# Substitutions in a minibinder against an archaeal ribosomal subunit interface protein

Target sequence: MNDKIQLVDIAQMGDEMDTELIKDEIQKRFDKIQSINDSSKAKIYFKKHHDNPQGSPKYEVRVSVETPHKTFMSEKTDFSVIDAVTNAMDSAEKETRKYFDKRKAERINDARLSV

Starting binder: SLKEKIDKVLEKFSKYVNSEVDAVKMKQGKVPMSEEKRKELKDKIKEVLEKAKTPEELREKLKEAKVVALAMAGEDKDIQTVIARFLNFRIKKQ

This is the structural model for those sequences.
């Protein structure tokens, strides 16, 4: 499981974040993506923005879901790192599911027409 | 030790809740839970967790703490989500 998920620059989230909680949320959502296509791999990129040093930082999360058929990309930025992660992964899952559902429907339709 | 495990959970909870309250403040322009309320929440969770006498009891005390903490959050959906996410994770890890 861990060899299918690559976390890039998660250390930028800092000591005040529970990285184990972040990883658990990632794993839960990756399991959903993998249920769509079991060859899926994910790369997740983290960036902390210090646009206002006296205010709360913003967290950018980019998700790349790689399958043999297509790569699905999502990017979300939020004041909450957990919300950025969950929103980016949910968006990537939605696009992955849309693609494979459409592909499955096309194969079913093709089989019907060939009989 | 059990005491060290409880203290670490409380430290991580405090840091996490403060970060998420700040995020809600930045997004909505209001503070969903005052510092005083956050301290009351942490103290109550501590009280429940400290009733555990063994590491095996800690999972059950975490479940009890979740019930109490969610009741203290009232109707604030954002804070309910924050509390549930953290405590569900800690229950799972235990």

Every structure and outcome described here was computed, not measured.

## Step 1: F89E, R90L and K92R

With F89E, R90L and K92R in the binder's fourth helix, predicted affinity fell sharply relative to the starting design, which served as the template. Binder F89 had rested against target E20, L21 and D24, while R90 and K92 formed salt bridges with target D18 and D24, respectively. The variant could not be placed reliably, possibly because the new glutamate faced an acidic surface.

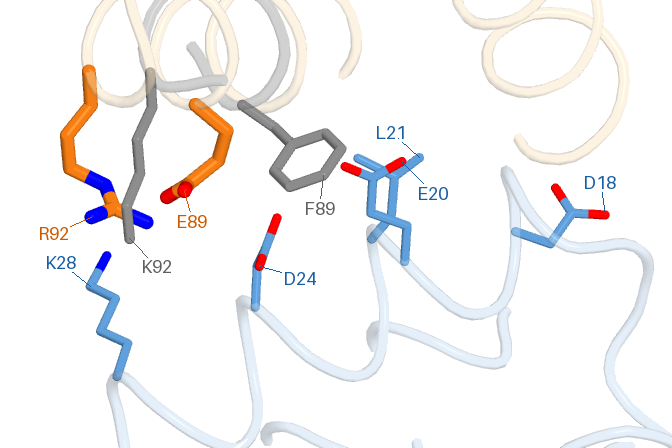
F89E and K92R near target E20, L21 and D24, with old side chains gray, new ones orange and target residues blue. Dashes in these pictures mark polar contacts in a single prediction; the discussion ignores those that don't recur across predictions.

## Step 2: K12I, F89L and K93L

The combination of K12I, F89L and K93L gave a much poorer predicted binder, with no dependable pose. The two binder lysines had only grazed target D18 and E20. Leucine may have been too small to replace the ring at position 89, although removing positive charge near acidic residues could also have mattered.

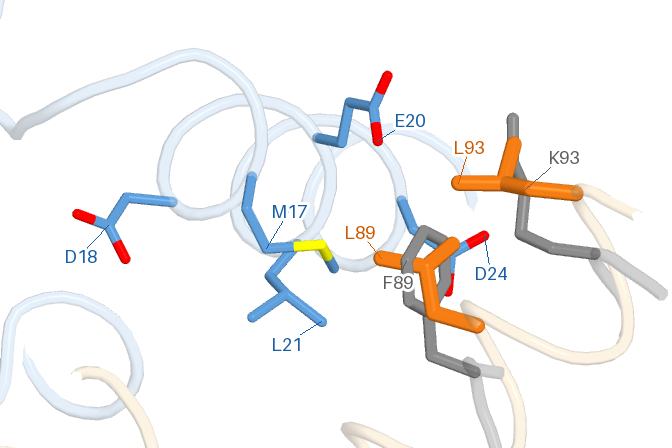
F89L and K93L beside target E20, L21 and D24.

## Step 3: D22H and A23W

Predicted binding was far weaker after D22H and A23W in the first helix. Binder D22 had brushed target S56, and A23 had fitted against target F79 and S80. No convincing complex emerged, perhaps because tryptophan needed more room than alanine's site offered.

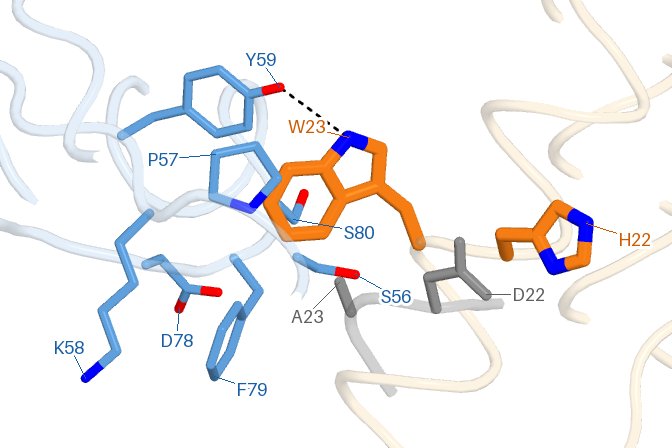
A23W and D22H with target S56, F79 and S80.

## Step 4: R85K and K93E

R85K with K93E left predicted affinity essentially unchanged, and the template was kept. Binder R85 had lain against target E25 and I82 and formed salt bridges with E25 and D83. Lysine made only glancing contacts, and binder E93 had no lasting partner. Those salt bridges therefore appeared dispensable.

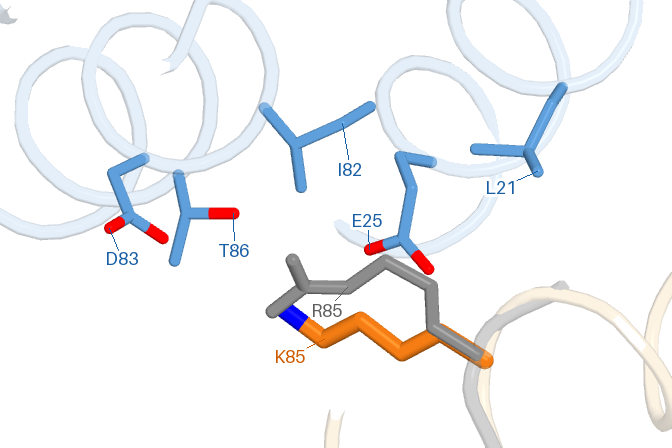
R85K near target E25, I82 and D83.

## Step 5: D22S, F86Y and F89Y

Together, D22S, F86Y and F89Y were computed to be unfavorable. Binder S22 lost its light contact with the target, and the pose shifted. Both new tyrosines met target M17, but position 89 left target D24, and binder R85 lost its salt bridges. The added hydroxyls may have favored a less suitable arrangement.

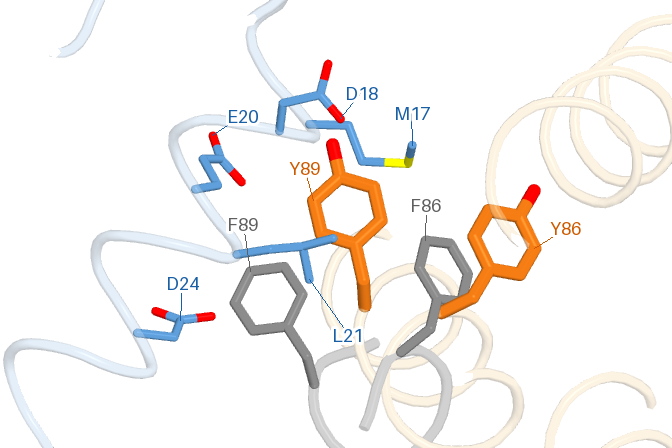
F89Y and F86Y beside target M17, L21 and D24.

## Step 6: K27R, V67D and R90Q

Predicted affinity rose with K27R, V67D and R90Q, and this variant became the template. Binder R27 retained the lysine's salt bridges with target D78 and D83, a pair that arginine's broad charged group may suit. Position 67 remained off the interface, Q90 gave up the bridge to target D18, and binder Y16 gained contact with target M17. No single substitution could be credited.

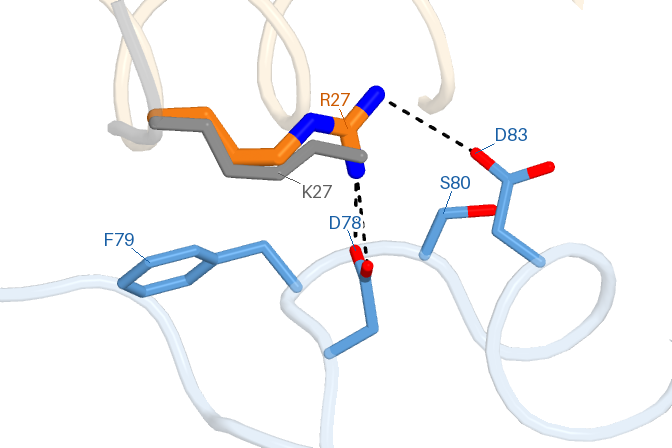
K27R facing target D78 and D83.

## Step 7: M26E and R85I

M26E and R85I made predicted binding much weaker, leaving no trustworthy pose. Binder M26 had lain against target S56 and F79, while R85 contacted target E25 and I82 and paired with D83. The pair of substitutions altered two separate patches, so the cause was unresolved.

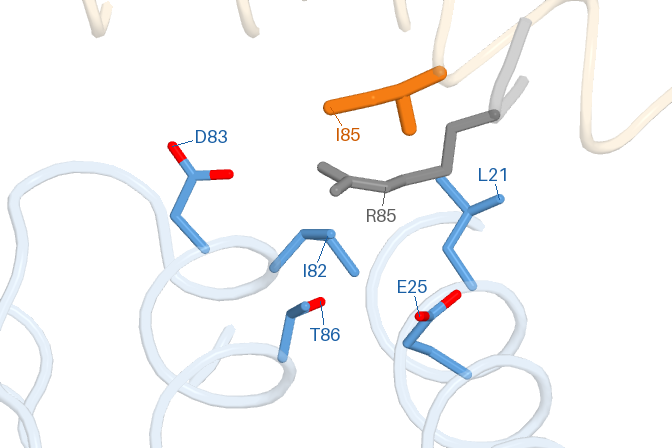
R85I among target E25, I82 and D83.

## Step 8: S19Q and R85I

Pairing S19Q with R85I also lowered predicted affinity steeply. Binder Q19 just reached target D18, where serine had no stable contact. I85 settled against target L21 and E25 instead of reaching I82 and D83. Binder Y16 lost its contact with target M17, and D22 its hydrogen bond to target S56, suggesting that the first helix had been disturbed.

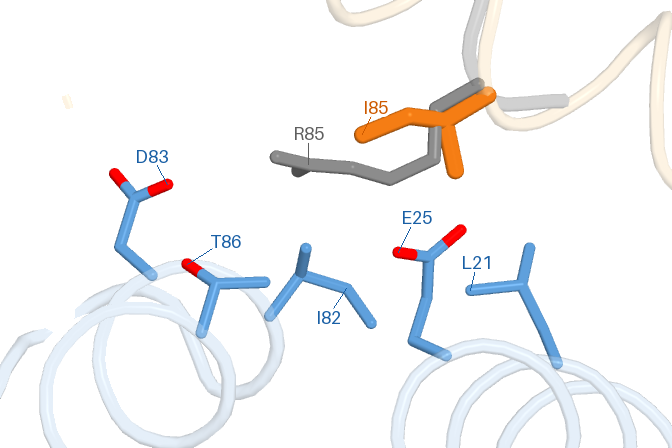
R85I next to target L21, E25 and I82.

## Step 9: S19Q, M26E and R85I

Combining S19Q, M26E and R85I produced a far poorer predicted binder than the template. The variant had no reliable placement, so nothing could be said to replace the contacts of binder M26 with target F79 or of R85 with target I82 and D83. Neither first-helix substitution compensated for the other two changes here.

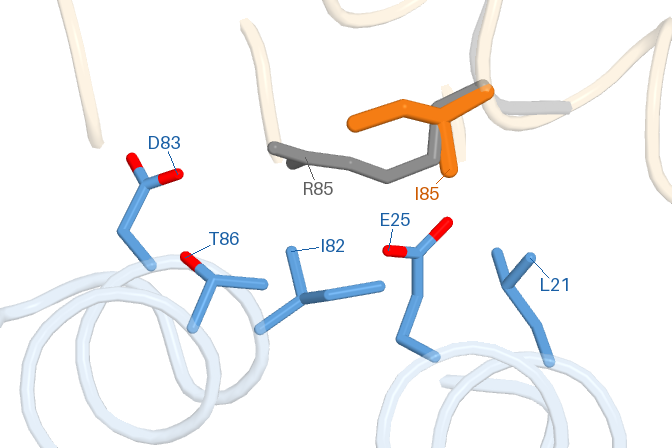
R85I near target L21, E25 and I82, with the variant overlaid on the template's pose.

## Step 10: F89E and K92R

F89E and K92R, this time without R90L, were computed to be strongly unfavorable, again with an uncertain pose. Binder R92 preserved the positive charge that had paired with target D24. The likelier culprit was E89, which replaced the ring over target L21 with a carboxylate that target E20 and D24 could repel.

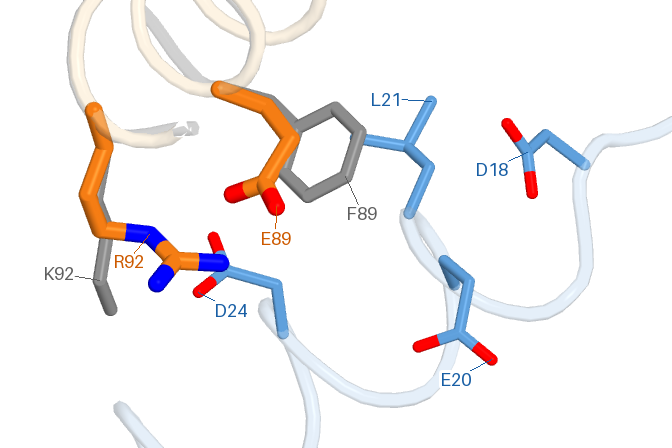
F89E and K92R by target E20, L21 and D24, with the variant overlaid on the template's pose.

## Step 11: Y16F, R27N and R85W

Predicted affinity dropped greatly with Y16F, R27N and R85W. Binder F16 exchanged target M17 for I82 while keeping L21, and W85 retained only target I82. Binder N27 hydrogen-bonded to target D78 and touched F79, but could form no salt bridges. New contacts from binder E20 to target S80, V81 and I82 apparently did not offset the lost charge pairing.

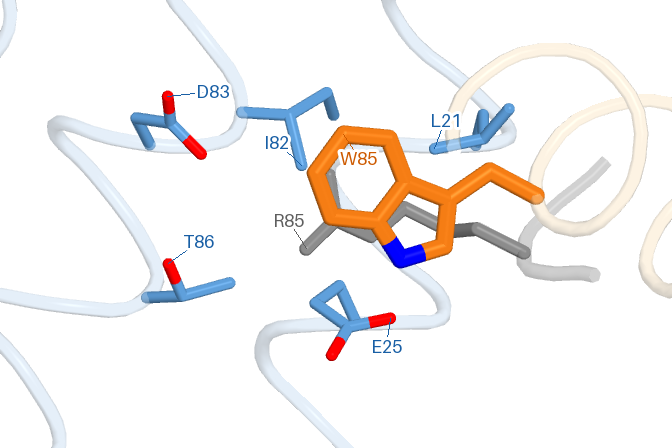
R85W beside target E25, I82 and D83.

## Step 12: Y16L and R85I

Y16L with R85I gave stronger predicted binding and supplied the next template. Binder L16 contacted target I82, whereas tyrosine had lain against M17 and L21. I85 covered target L21 and E25, and binder V82 also met target I82. Because R85I had fared badly alongside Y16, the smaller leucine plausibly allowed these aliphatic side chains to fit together.

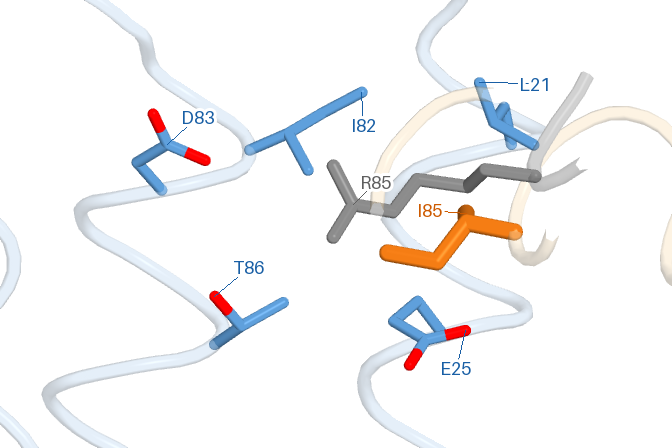
R85I with target L21, E25 and I82.

## Step 13: E20Q, V82T and F89T

After E20Q, V82T and F89T, predicted binding was far weaker. Binder Q20 kept the hydrogen bond to target S80 and replaced a like-charge encounter with target D83 by another hydrogen bond. T89 stayed against target E20 and L21 and hydrogen-bonded to D24. However, T82 scarcely reached target I82, and binder K12 lost its bridge to target D18. The polar gains probably could not repay the loss of nonpolar surface.

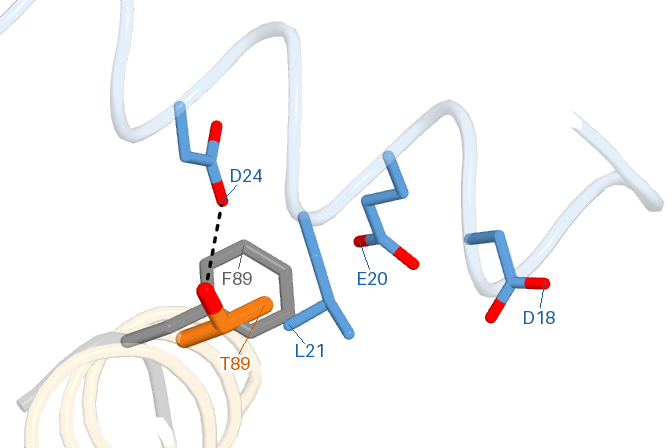
F89T against target E20, L21 and D24.

## Step 14: L16F, R27Y and F86K

A much poorer predicted binder resulted from L16F, R27Y and F86K, and its pose was undetermined. The substitutions enlarged the binder residue contacting target I82, removed the charge pairing with target D78 and D83, and put a charge near target L21. Any of these could have contributed.

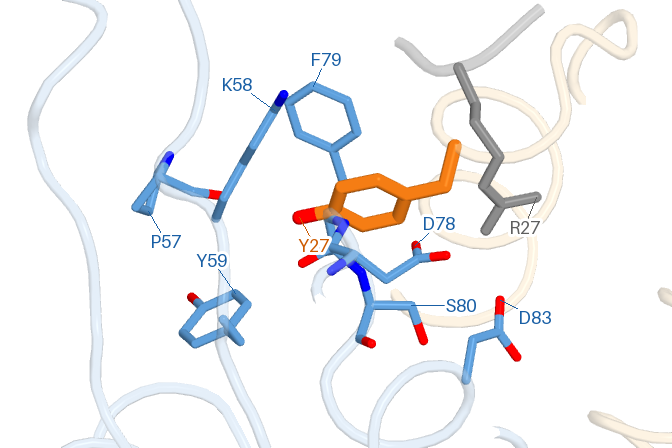
R27Y near target D78 and D83, with the variant overlaid on the template's pose.

## Step 15: E20R and N88E

E20R and N88E were computed to be highly unfavorable. Binder R20 gained a salt bridge with target D83 but lost the hydrogen bond to S80, and E88 lost a faint contact with target K28. Binder L16 moved from target I82 to L21. An attractive charge pair may thus have come at the expense of the surrounding fit.

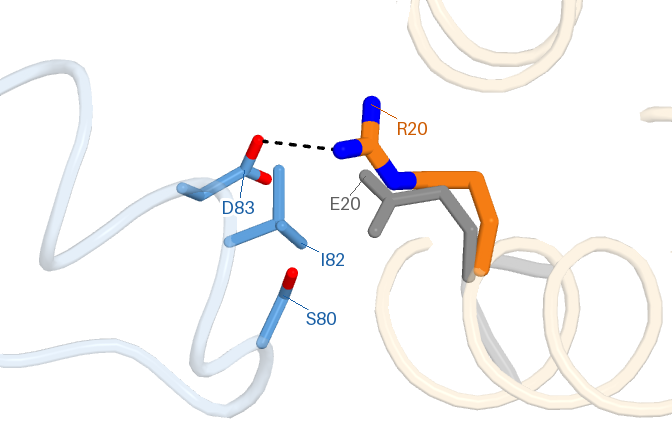
E20R beside target S80, I82 and D83.

## Step 16: S19Q and M26E

With S19Q and M26E, predicted affinity rose, and both substitutions were kept. Unlike serine, binder Q19 reached far enough to hydrogen-bond to target Y59 and the backbone of V81. E26 maintained methionine's contact with target F79. Binder K12 and K15 gained contacts with target D18, and F86 with target M17, although I85 left target L21.

This variant differed from that of step 9 only by Y16L, showing how strongly the computed outcome of the other substitutions depended on position 16.

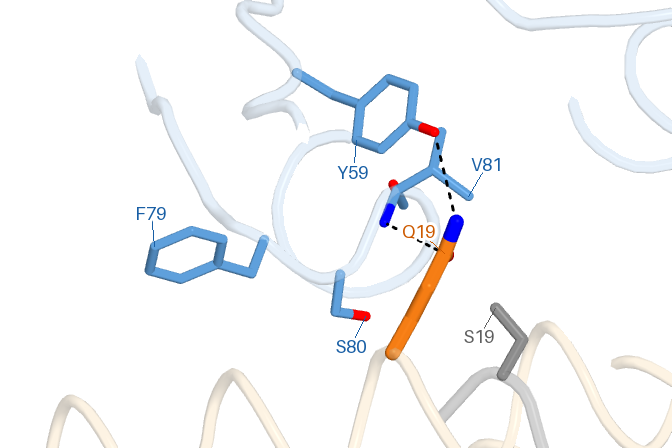
S19Q with target Y59 and V81.

## What the predictions favor

The best design carried Y16L, S19Q, M26E, K27R, V67D, R85I and R90Q. It had a confidently modelled interface and far stronger predicted binding than the starting design.

Final binder: SLKEKIDKVLEKFSKLVNQEVDAVKERQGKVPMSEEKRKELKDKIKEVLEKAKTPEELREKLKEAKDVALAMAGEDKDIQTVIAIFLNFQIKKQ

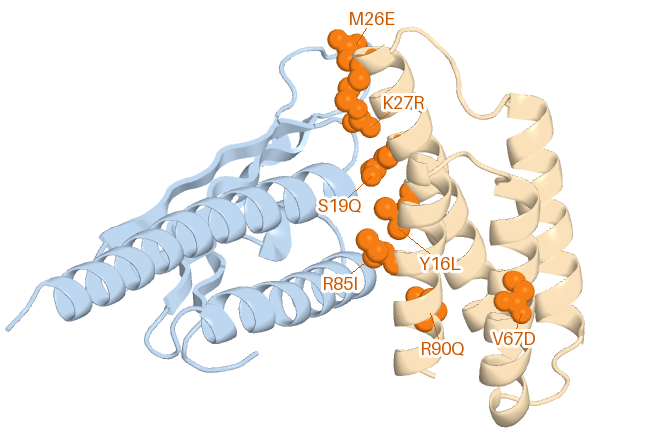
The final complex, with the target pale blue, the binder pale orange and side chains that differ from the start as orange spheres.

The predictions favored a nonpolar center, with binder L16, V82 and I85 gathered around target I82, F86 against target M17, and F89 across target E20, L21 and D24. Around it they favored positive side chains facing the target's acids: binder R27 at D78 and D83, K92 at D24, and K8, K12 and K15 at D15 and D18. Binder Q19 and E20 supplied hydrogen bonds to target Y59, V81 and S80, while E26 lay against target F79.

Changes to avoid, on the computed evidence, were replacing binder F89, removing the positive charge at 27, placing a bulky residue at 23 or arginine at 20, and pairing I85 with tyrosine at 16. Most were tested only alongside other substitutions, so their individual costs remained inferences.